# Antibody mutations against a winged helix domain-containing protein

The target is a winged helix domain-containing protein from Alphaproteobacteria.

Target sequence: MARLSRKFIVDYPSGQLELTLTGQPCRTLIALIEYPKGITSGDVSVWGWGYRLSAYVHQLRHEHGLDIAMLKEPHIVPGGKGWHGRYKLITTVKLLGVEGFENDCS

Starting antibody Fv, numbered sequentially along each chain: VH: QVQLQQSGAELVKPGASVKLSCKASGYTFTSYNINWVRQRPEQGLEWIGWIIPKNGNTQYNEKFKGKATLTTDTSSSTAYMQLSRLTSEDSAVYFCARNDNSIGLAYWGQGTLVTVSA VL: DIVMTQSPATLSVTPGDRVSLSCRASQSVSNYLHWYQQKSHESPRLLIKYASTLVSGIPSRFSGSGSGSDFTLSINSVEPEDVGVYYCQNVYAVPWTFGAGTKLELK

Co-folded model of the target and the binder:
């Protein structure tokens, strides 16, 4: 299947801008839009993605200026307790032309 | 490669109008905004406004409302800025610029010098 | 309008120096702050976006830091080709506003 780009409308503080993404940053942004309460590295692992969520969140923040919060959540591990990050999209973003394509970013 | 080619220098009299052009190539013209920036001698850079070629919508710096009018011709991939009722204060270099895949102005034209002289 | 104040107005340097250029916003702009370089008789060039993100193709000696209202552009070892005027830009709110610039020149 041919690799396609996806377009988004981003509400920056100064105004709206159209953003075009491909690949894993695009998949990550779509997931952040679809799960407004946020996503974790565990979710990405269950979905069969490579464990690189923080790298793509970093790219979305620093290349494209998106505001994405990270919320610490506790979890229980053998030998104690730990935490993991939940990434939640704060910037309002709308995906354009979403119908009919499941792997448009790949 | 992205290029913005601006029209040549203008020497005009006070009270006149001038229409500057910015021809885009190397990308899909309707996918990005065109911004205009003024640089007067010793005064740095001033953002004039942007135009969205896809729909013609504009945003102006209030300082330039009534002075500048932004338009595009999508069939020729060209953005225009008309400056009206020129005075010596309008003598400057005028740049067009395009955002990258963000709000940064990554691509700039070479600038058009406008000289308003009595 | 958000006023961007740059200092110093002029900075005289020797190649190899580490330099820092200051930009202060009259109100918070979060990280919506860009830096540009303009060499003599040239168009501005985007160096840094969103306060700290180096644009592809810009030498790694350039870096940006800060958030909110206080920002710094750093050059860790100045080269002769770095001579020019450096502008910061508010992209948080319309109108987008530039500072007056810092002129970097050789001694």
């Amino acid at each position: 299947m041919a690799r396609l780009s996806r377009k988004f409308i981003v509400d920056y503080p100064s105004g709206q801008l159209e953003l075009t993404l491909t690949g894993q940053p695009c998949r990550t942004l779509i997931a952040l839009i679809e799960y407004p309460k946020g996503i974790t590295s565990g979710d990405v692992s269950v979905w069969g993605w490579g464990y690189r969520l923080s790298a793509y969140v970093h790219q979305l923040r620093h290349e494209h200026g998106l505001d994405i919060a990270m919320l610490k959540e506790p979890h229980i591990v053998p030998g104690g307790k730990g935490w993991h990050g939940r990434y939640k999209l704060i910037t309002t973003v709308k995906l354009l032309g979403v119908e009919g394509f499941e792997n448009d970013c790949s | 490669q992205v290029q913005l080619q601006q029209s040549g220098a203008e020497l005009v009299k006070p009270g006149a109008s001038v229409k500057l052009s910015c021809k885009a190539s190397g990308y899909t013209f309707t996918s990005y905004n065109i911004n205009w920036v003024r640089q007067r001698p010793e005064q740095g850079l001033e953002w004039i406004g942007w135009i969205i070629p896809k729909n013609g919508n504009t945003q102006y710096n209030e300082k330039f409302k009534g002075k500048a009018t932004l338009t595009t011709d999508t069939s020729s991939s060209t953005a225009y800025m008309q400056l009206s009722r020129l005075t010596s204060e309008d003598s400057a270099v005028y740049f067009c610029a395009r955002n990258d895949n963000s709000i940064g102005l990554a691509y700039w034209g070479q600038g058009t010098l406008v000289t308003v002289s009595a | 309008d958000i006023v961007m104040t740059q200092s110093p107005a002029t900075l005289s340097v020797t190649p190899g120096d580490r330099v820092s250029l200051s930009c202060r916003a009259s109100q918070s702009v979060s990280n919506y702050l860009h830096w540009y370089q303009q060499k003599s008789h040239e168009s501005p060039r985007l160096l840094i976006k969103y306060a700290s993100t180096l644009v592809s193709g810009i030498p790694s000696r350039f870096s940006g830091s800060g958030s909110g209202s206080d920002f710094t552009l750093s050059i860790n070892s100045v080269e002769p080709e770095d001579v020019g005027v450096y502008y910061c830009q508010n992209v948080y709110a319309v109108p987008w506003t530039f500072g007056a610039g810092t002129k970097l020149e050789l001694k």

All structures and outcomes here come from computed models of the binding interface, not from measurement.

## The light-chain loops

Round 1. What does light-chain Y50S/Y92I do to the starting design, our first template?

Prediction: The calculation disfavors it. In the template, Tyr50 in CDR-L2 rests against target His64 and Gly65, while Tyr92 in CDR-L3 covers target Pro13 and makes a backbone hydrogen bond with target Ser14. The variant cannot be placed reliably, perhaps because two broad rings are lost together.

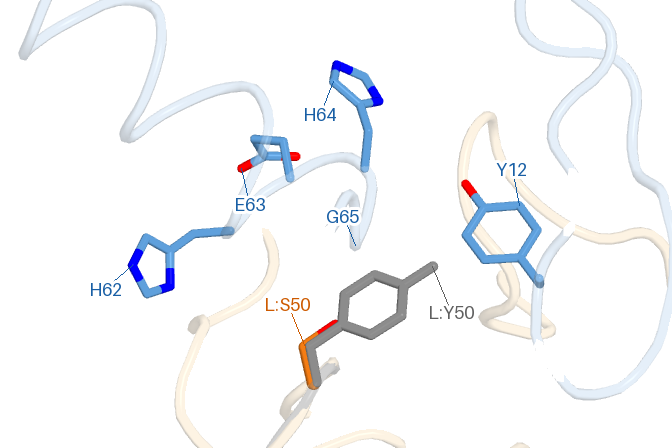
Light-chain Y50S near target His64 and Gly65, overlaid on the template's pose, with the old side chain gray, the new one orange and target residues blue. In every panel, a dashed line is a polar contact in that particular model; some don't hold up in repeat predictions, and the text doesn't count them.

Round 2. How does light-chain K49E/Y50K fare?

Prediction: Predicted affinity falls, and the binding position becomes uncertain. Framework Lys49 forms a salt bridge with target Glu63 and a hydrogen bond to its backbone. Glutamate here would probably repel that acid, and Lys50 offers no replacement for the flat ring.

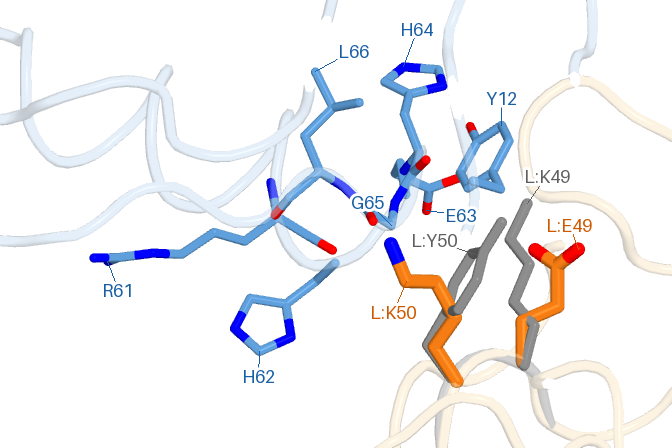
Light-chain K49E/Y50K near target Glu63 and His64, overlaid on the template's pose.

Round 3. What about larger rings, with light-chain Y32W/Y50W?

Prediction: The pair is predicted to be harmful. Tyr32 in CDR-L1 lies against target Tyr12 and Pro13 and hydrogen-bonds to the target's Gly65 backbone. Tryptophan lacks its hydroxyl, and two bulkier rings may crowd this patch, although no dependable model emerges to show it.

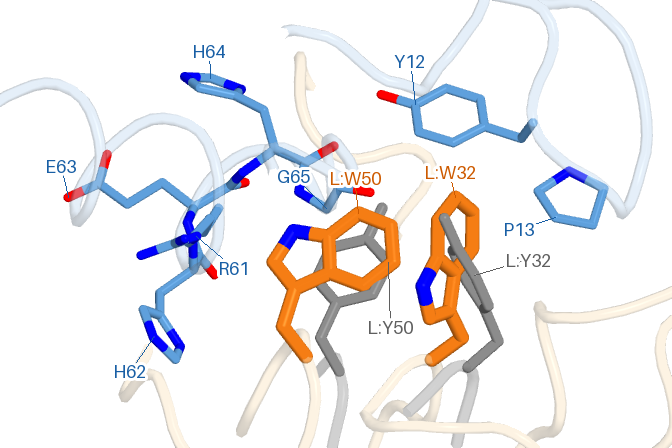
Light-chain Y32W/Y50W with target Tyr12, Pro13, His64 and Gly65.

Round 4. What follows from heavy-chain N33A with light-chain Y50Q?

Prediction: This variant is disfavored by the calculation, which finds no convincing placement. Asn33 in CDR-H1 only grazes target Leu17, so losing the Tyr50 ring is the likelier cause, though neither mutation is tested alone.

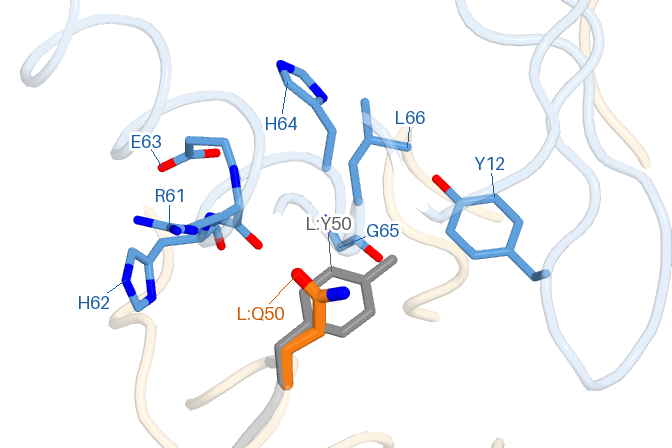
Light-chain Y50Q near target His64 and Gly65, overlaid on the template's pose.

Round 5. How does light-chain N31R/Y50F compare?

Prediction: Predicted affinity rises, and this becomes the template. Phe50 keeps the contact with target His64 and Gly65, suggesting that the hydroxyl is dispensable. Asn31 has no stable contact, whereas the longer Arg31 donates hydrogen bonds to the backbone of target Arg61, Gly65 and Leu66. Heavy-chain Ser102 also gains hydrogen bonds to target Tyr12 and His64. Either mutation could be responsible.

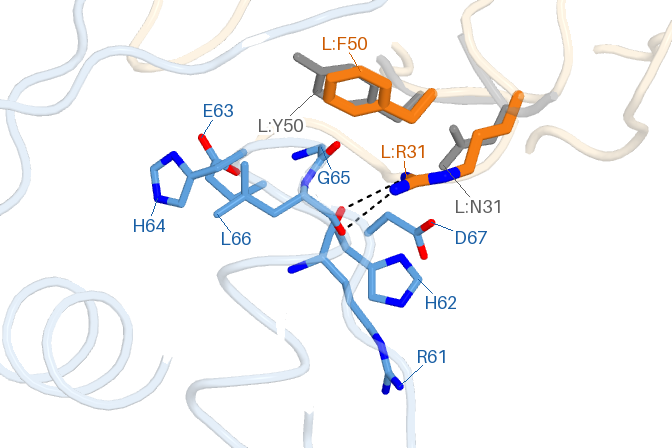
Light-chain N31R/Y50F with target Arg61, His64, Gly65 and Leu66.

## CDR-H3 and the surrounding contacts

Round 6. What happens with heavy-chain N33Q/I103P?

Prediction: The calculation strongly favors it, and both mutations enter the template. Gln33 now lies against target Leu17. In CDR-H3, Ile103 touches only target Tyr12 in the preceding template, while Pro103 meets Leu17 too. Proline may also stiffen the loop against this hydrophobic patch. Heavy-chain Ser102 loses its new hydrogen bonds, but heavy-chain Asp100 no longer sits close to the like charge of target Glu63.

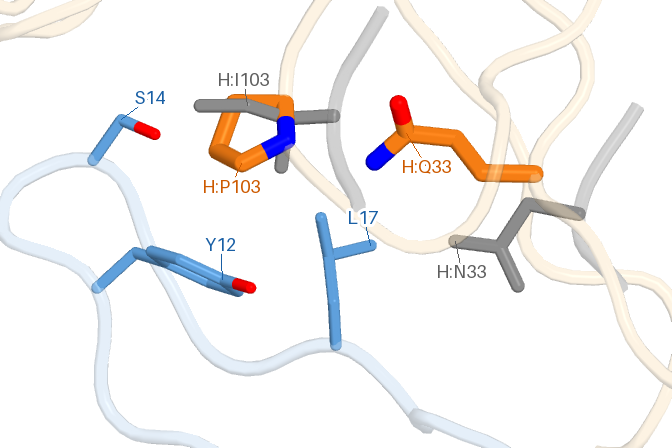
Heavy-chain N33Q/I103P with target Tyr12, Ser14 and Leu17.

Round 7. What is the effect of light-chain Y32D/T53R?

Prediction: Predicted affinity falls sharply. Tyr32's contacts with target Pro13 and Gly65 disappear, as do Thr53's packing and backbone hydrogen bond at target His62. The antibody is modelled in a different position, with Arg53 against target Glu34 and Asp32 brushing target Tyr35. The two charged residues apparently suit the original site poorly.

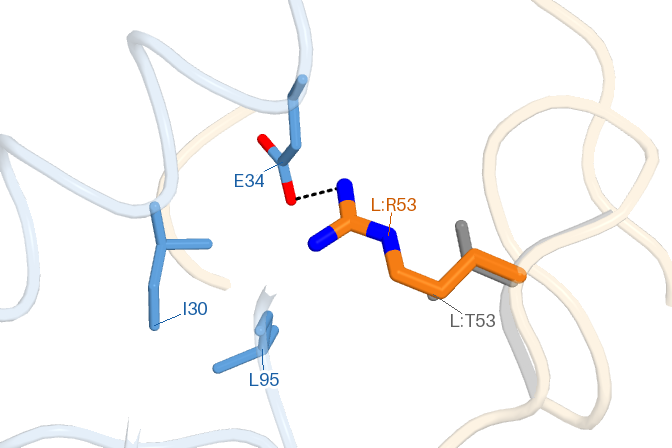
Light-chain T53R near target Ile30, Glu34 and Leu95, with the template overlaid on the variant's pose.

Round 8. Does heavy-chain K54D with light-chain F50I change the picture?

Prediction: These mutations are predicted to be harmful. Lys54 in CDR-H2 forms a salt bridge with target Glu18, which aspartate cannot do. Ile50 only skims target Arg61 through Gly65, and heavy-chain Asn101 stops packing against target His64. A branched hydrophobic group seems a poor substitute for the ring.

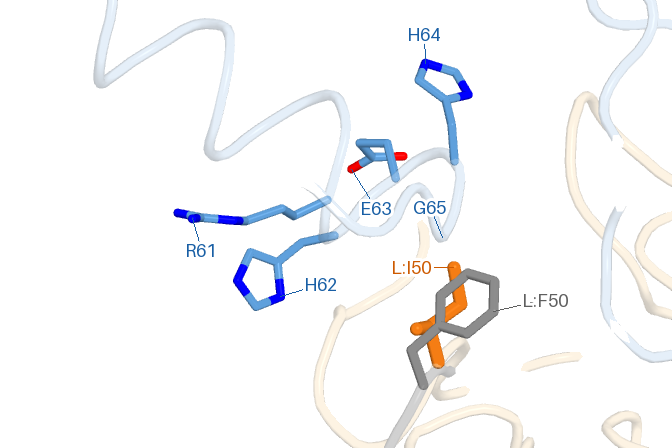
Light-chain F50I with target Arg61 through Gly65.

Round 9. And heavy-chain P103V with light-chain W96T?

Prediction: The calculation strongly disfavors them and settles on no reliable complex. Trp96 in CDR-L3 both covers and hydrogen-bonds to target Ser14, and threonine is probably too short to do so. Valine stays hydrophobic but gives up proline's backbone constraint.

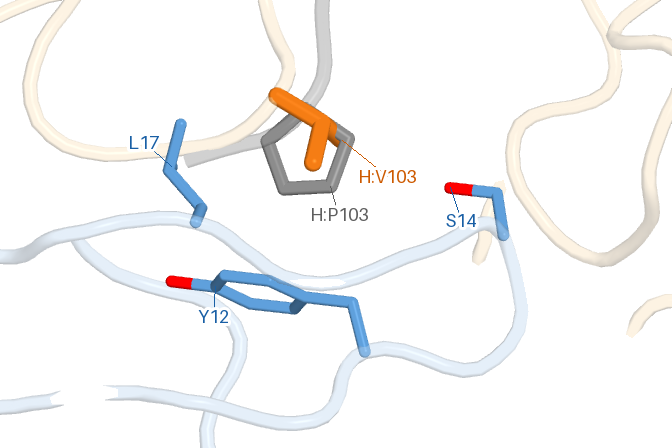
Heavy-chain P103V with target Tyr12, Ser14 and Leu17.

Round 10. What does heavy-chain S102M/L105M do?

Prediction: It is predicted to be helpful and is carried into the template. Met102 packs against target His64, as serine does, and its longer nonpolar side chain may cover that ring better. Position 105 has no stable target contact with either residue, so the contacts leave the gain largely unexplained.

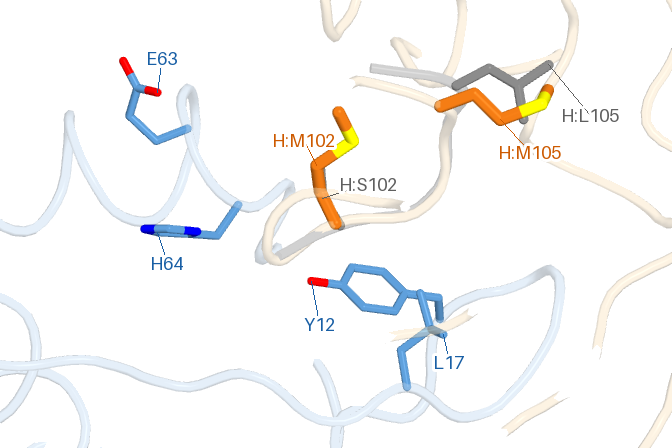
Heavy-chain S102M/L105M with target Tyr12, Leu17, Glu63 and His64.

## Around target Tyr12, Ser14 and His64

Round 11. How does the template respond to light-chain Y32G/F50I?

Prediction: Predicted affinity drops steeply, with no trustworthy placement. Glycine removes the side chain that meets target Pro13 and Gly65, while isoleucine replaces a ring now spanning target Glu63, His64 and Gly65. Both rings beside Gly65 go at once, plausibly leaving that loop unsupported.

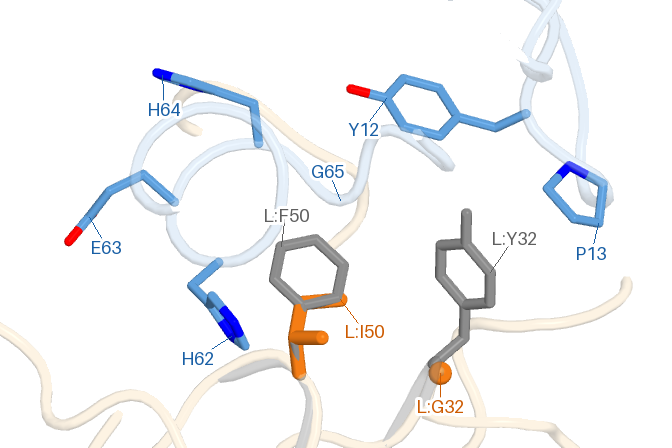
Light-chain Y32G/F50I near target Pro13, His64 and Gly65, overlaid on the template's pose.

Round 12. What comes of heavy-chain M102T/P103F?

Prediction: The pair is predicted to be very harmful. Phe103 keeps target Tyr12 and Leu17 and adds Ser14 and Gly15, but Thr102 hardly reaches target His64. Heavy-chain Ser31, Trp50 and Asn101 lose contacts with target Lys7, Ser14 and Thr20, respectively. The bulky ring may gain local contact by displacing its neighbors.

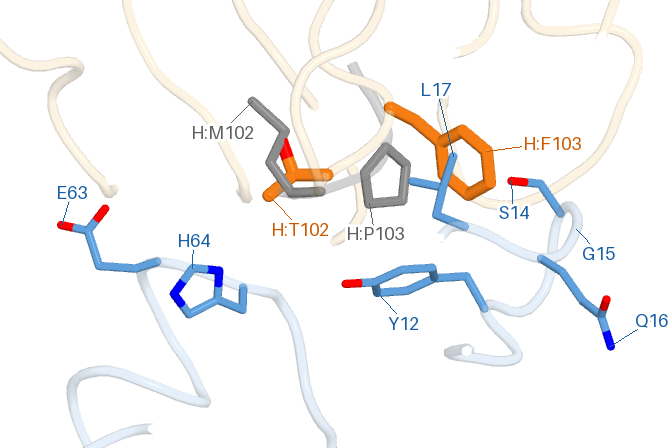
Heavy-chain M102T/P103F with target Tyr12, Ser14, Leu17 and His64.

Round 13. What about heavy-chain N101Q with light-chain W96Y?

Prediction: The calculation disfavors these conservative mutations. Gln101 retains Asn101's packing on target Leu19 and hydrogen bond to the Thr20 backbone, but loses both contacts with target His64, perhaps through its extra length. Tyr96 still engages target Ser14. Light-chain Thr53 gains a hydrogen bond to target His62, while contacts elsewhere with target Lys7, Ser14 and Glu63 are lost.

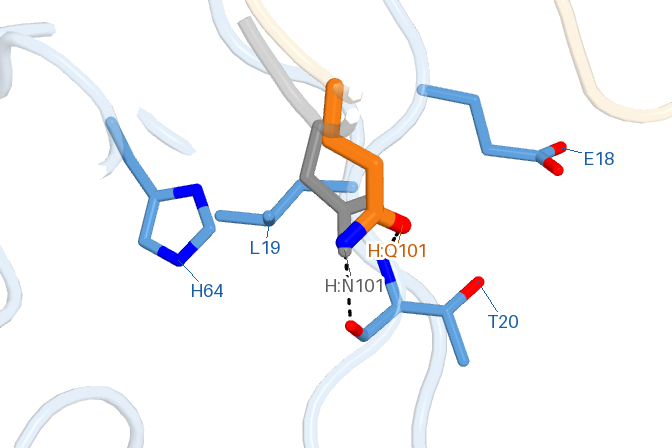
Heavy-chain N101Q with target Leu19, Thr20 and His64.

Round 14. How does heavy-chain S31D with light-chain V91N fare?

Prediction: Predicted affinity falls greatly, and the arrangement of the complex is uncertain. Ser31 hydrogen-bonds to target Lys7. Aspartate could pair with that lysine, but target Glu18 is also nearby. Val91 binds target Ser14 through its backbone, so asparagine might disturb the loop's shape. The contacts do not settle the cause.

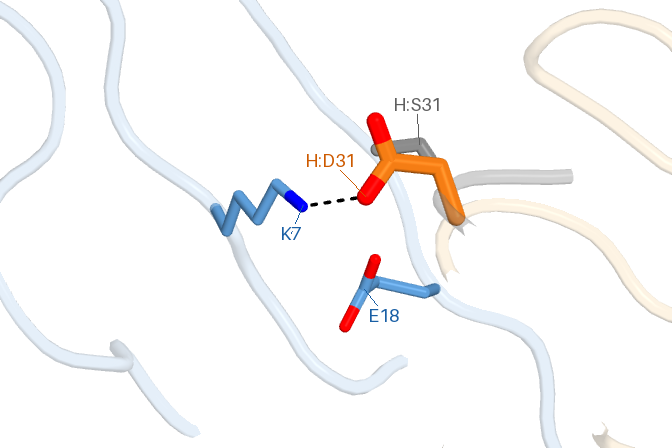
Heavy-chain S31D with target Lys7 and Glu18.

## CDR1 loops and their neighbors

Round 15. What does light-chain R31K/A93G change?

Prediction: The mutations are predicted to be harmless but no improvement, so the template stays. By now Arg31 only brushes target His62, whereas Lys31 hydrogen-bonds to the backbone of target Arg61 and Leu66 and touches Gly65. Gly93 loses a faint contact with target Ser14. These positions may be tolerant, or their effects may cancel.

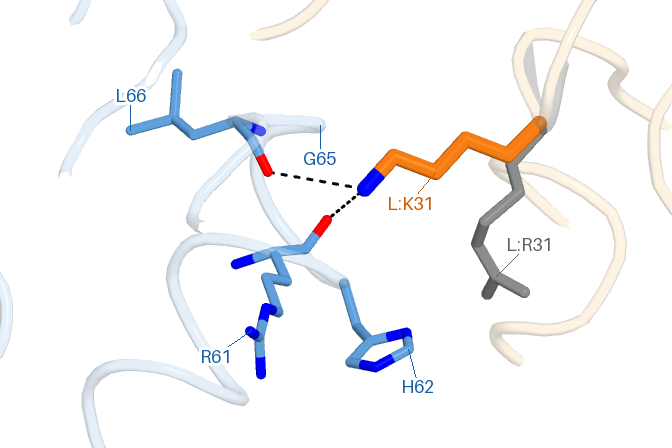
Light-chain R31K with target Arg61, His62, Gly65 and Leu66.

Round 16. What happens with heavy-chain S31N/P103S?

Prediction: This is strongly disfavored by the calculation, and no clear binding position emerges. Serine at 103 offers neither rigidity nor much nonpolar surface for target Tyr12 and Leu17. Asn31 may also upset the hydrogen bond to target Lys7.

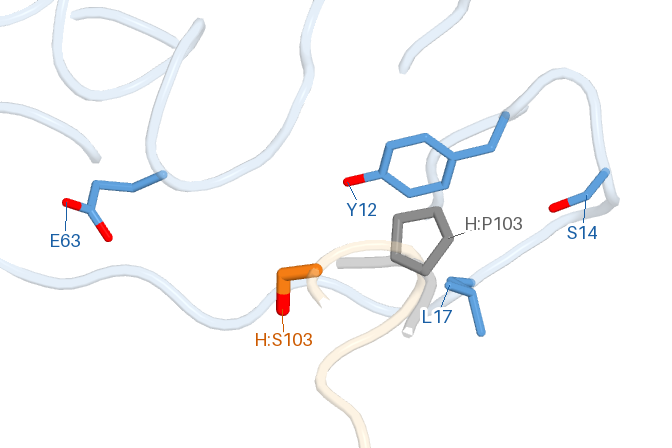
Heavy-chain P103S near target Tyr12 and Leu17, overlaid on the template's pose.

Round 17. How about heavy-chain Q33Y with light-chain T53V?

Prediction: Predicted affinity declines. Tyr33 keeps target Leu17 and adds hydrogen bonds to the backbone of target Gln16 and Glu18. Val53 still touches target His62 but lacks the hydroxyl that binds its backbone. Contacts with target Lys7, Ser14 and the Glu63 backbone also vanish, and these losses seem to outweigh the new bonds.

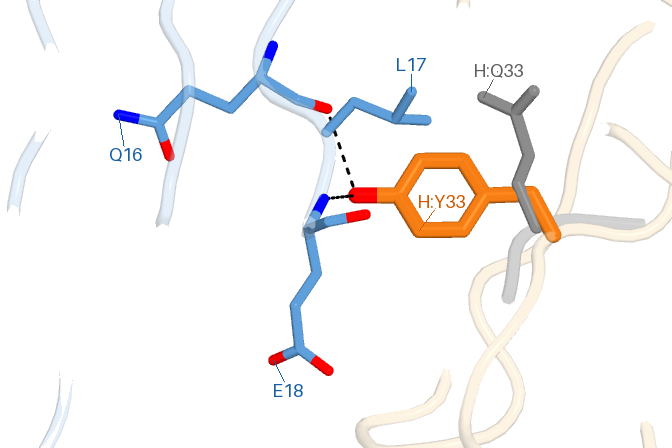
Heavy-chain Q33Y with target Gln16, Leu17 and Glu18.

Round 18. What is the effect of heavy-chain T30K/K54R?

Prediction: Predicted affinity is essentially unchanged, and the template stays. Arg54 preserves the salt bridge with target Glu18 and packs against it, but approaches the like charge of target Lys7, which may offset any benefit. Lys30 only grazes target Glu18, where Thr30 has no stable contact.

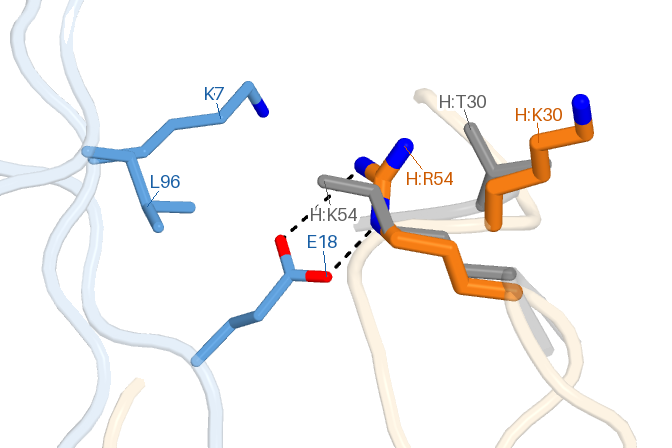
Heavy-chain T30K/K54R with target Lys7, Glu18 and Leu96.

## The whole interface

The best design is the template from round 10, carrying heavy-chain N33Q/S102M/I103P/L105M and light-chain N31R/Y50F. The calculation favors it strongly over the start and models its interface with confidence.

Final sequence: VH: QVQLQQSGAELVKPGASVKLSCKASGYTFTSYQINWVRQRPEQGLEWIGWIIPKNGNTQYNEKFKGKATLTTDTSSSTAYMQLSRLTSEDSAVYFCARNDNMPGMAYWGQGTLVTVSA VL: DIVMTQSPATLSVTPGDRVSLSCRASQSVSRYLHWYQQKSHESPRLLIKFASTLVSGIPSRFSGSGSGSDFTLSINSVEPEDVGVYYCQNVYAVPWTFGAGTKLELK

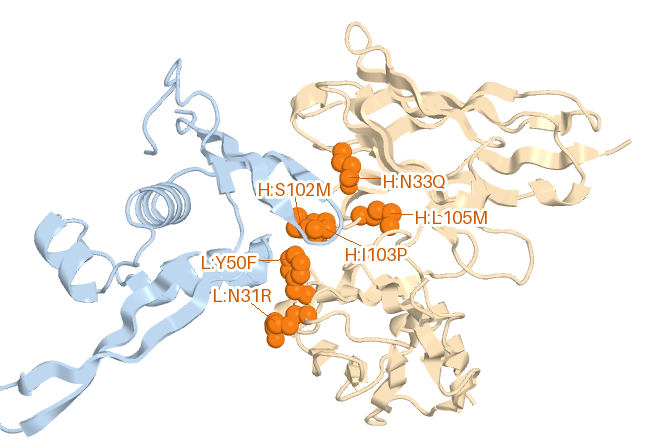
The final complex, with the target pale blue, the antibody pale orange and side chains that differ from the start as orange spheres.

Because every round pairs two mutations, preferences at single positions remain inferences. On the target's hydrophobic Tyr12 and Leu17 patch, the predictions favor compact, rigid proline at heavy-chain 103, with glutamine at 33 alongside. Heavy-chain Asn101 links target Leu19, Thr20 and His64, and methionine is favored next to it at 102.

Around target His62 through Gly65, they favor light-chain Tyr32, a phenyl ring at 50 and Thr53's hydroxyl. Target Ser14 is held by light-chain Trp96 and the backbone of light-chain 91 and 92, with light-chain Val94 and heavy-chain Trp50 packing nearby. Positive side chains suit the target's acids: light-chain Lys49 for Glu63, and lysine or arginine at heavy-chain 54 for Glu18. Small, polar heavy-chain Ser31 serves target Lys7.

The predictions argue against reversing those charges, removing or enlarging the rings at light-chain 32 and 50, replacing heavy-chain Pro103, and adding bulk that gains local contacts at the expense of the surrounding ones.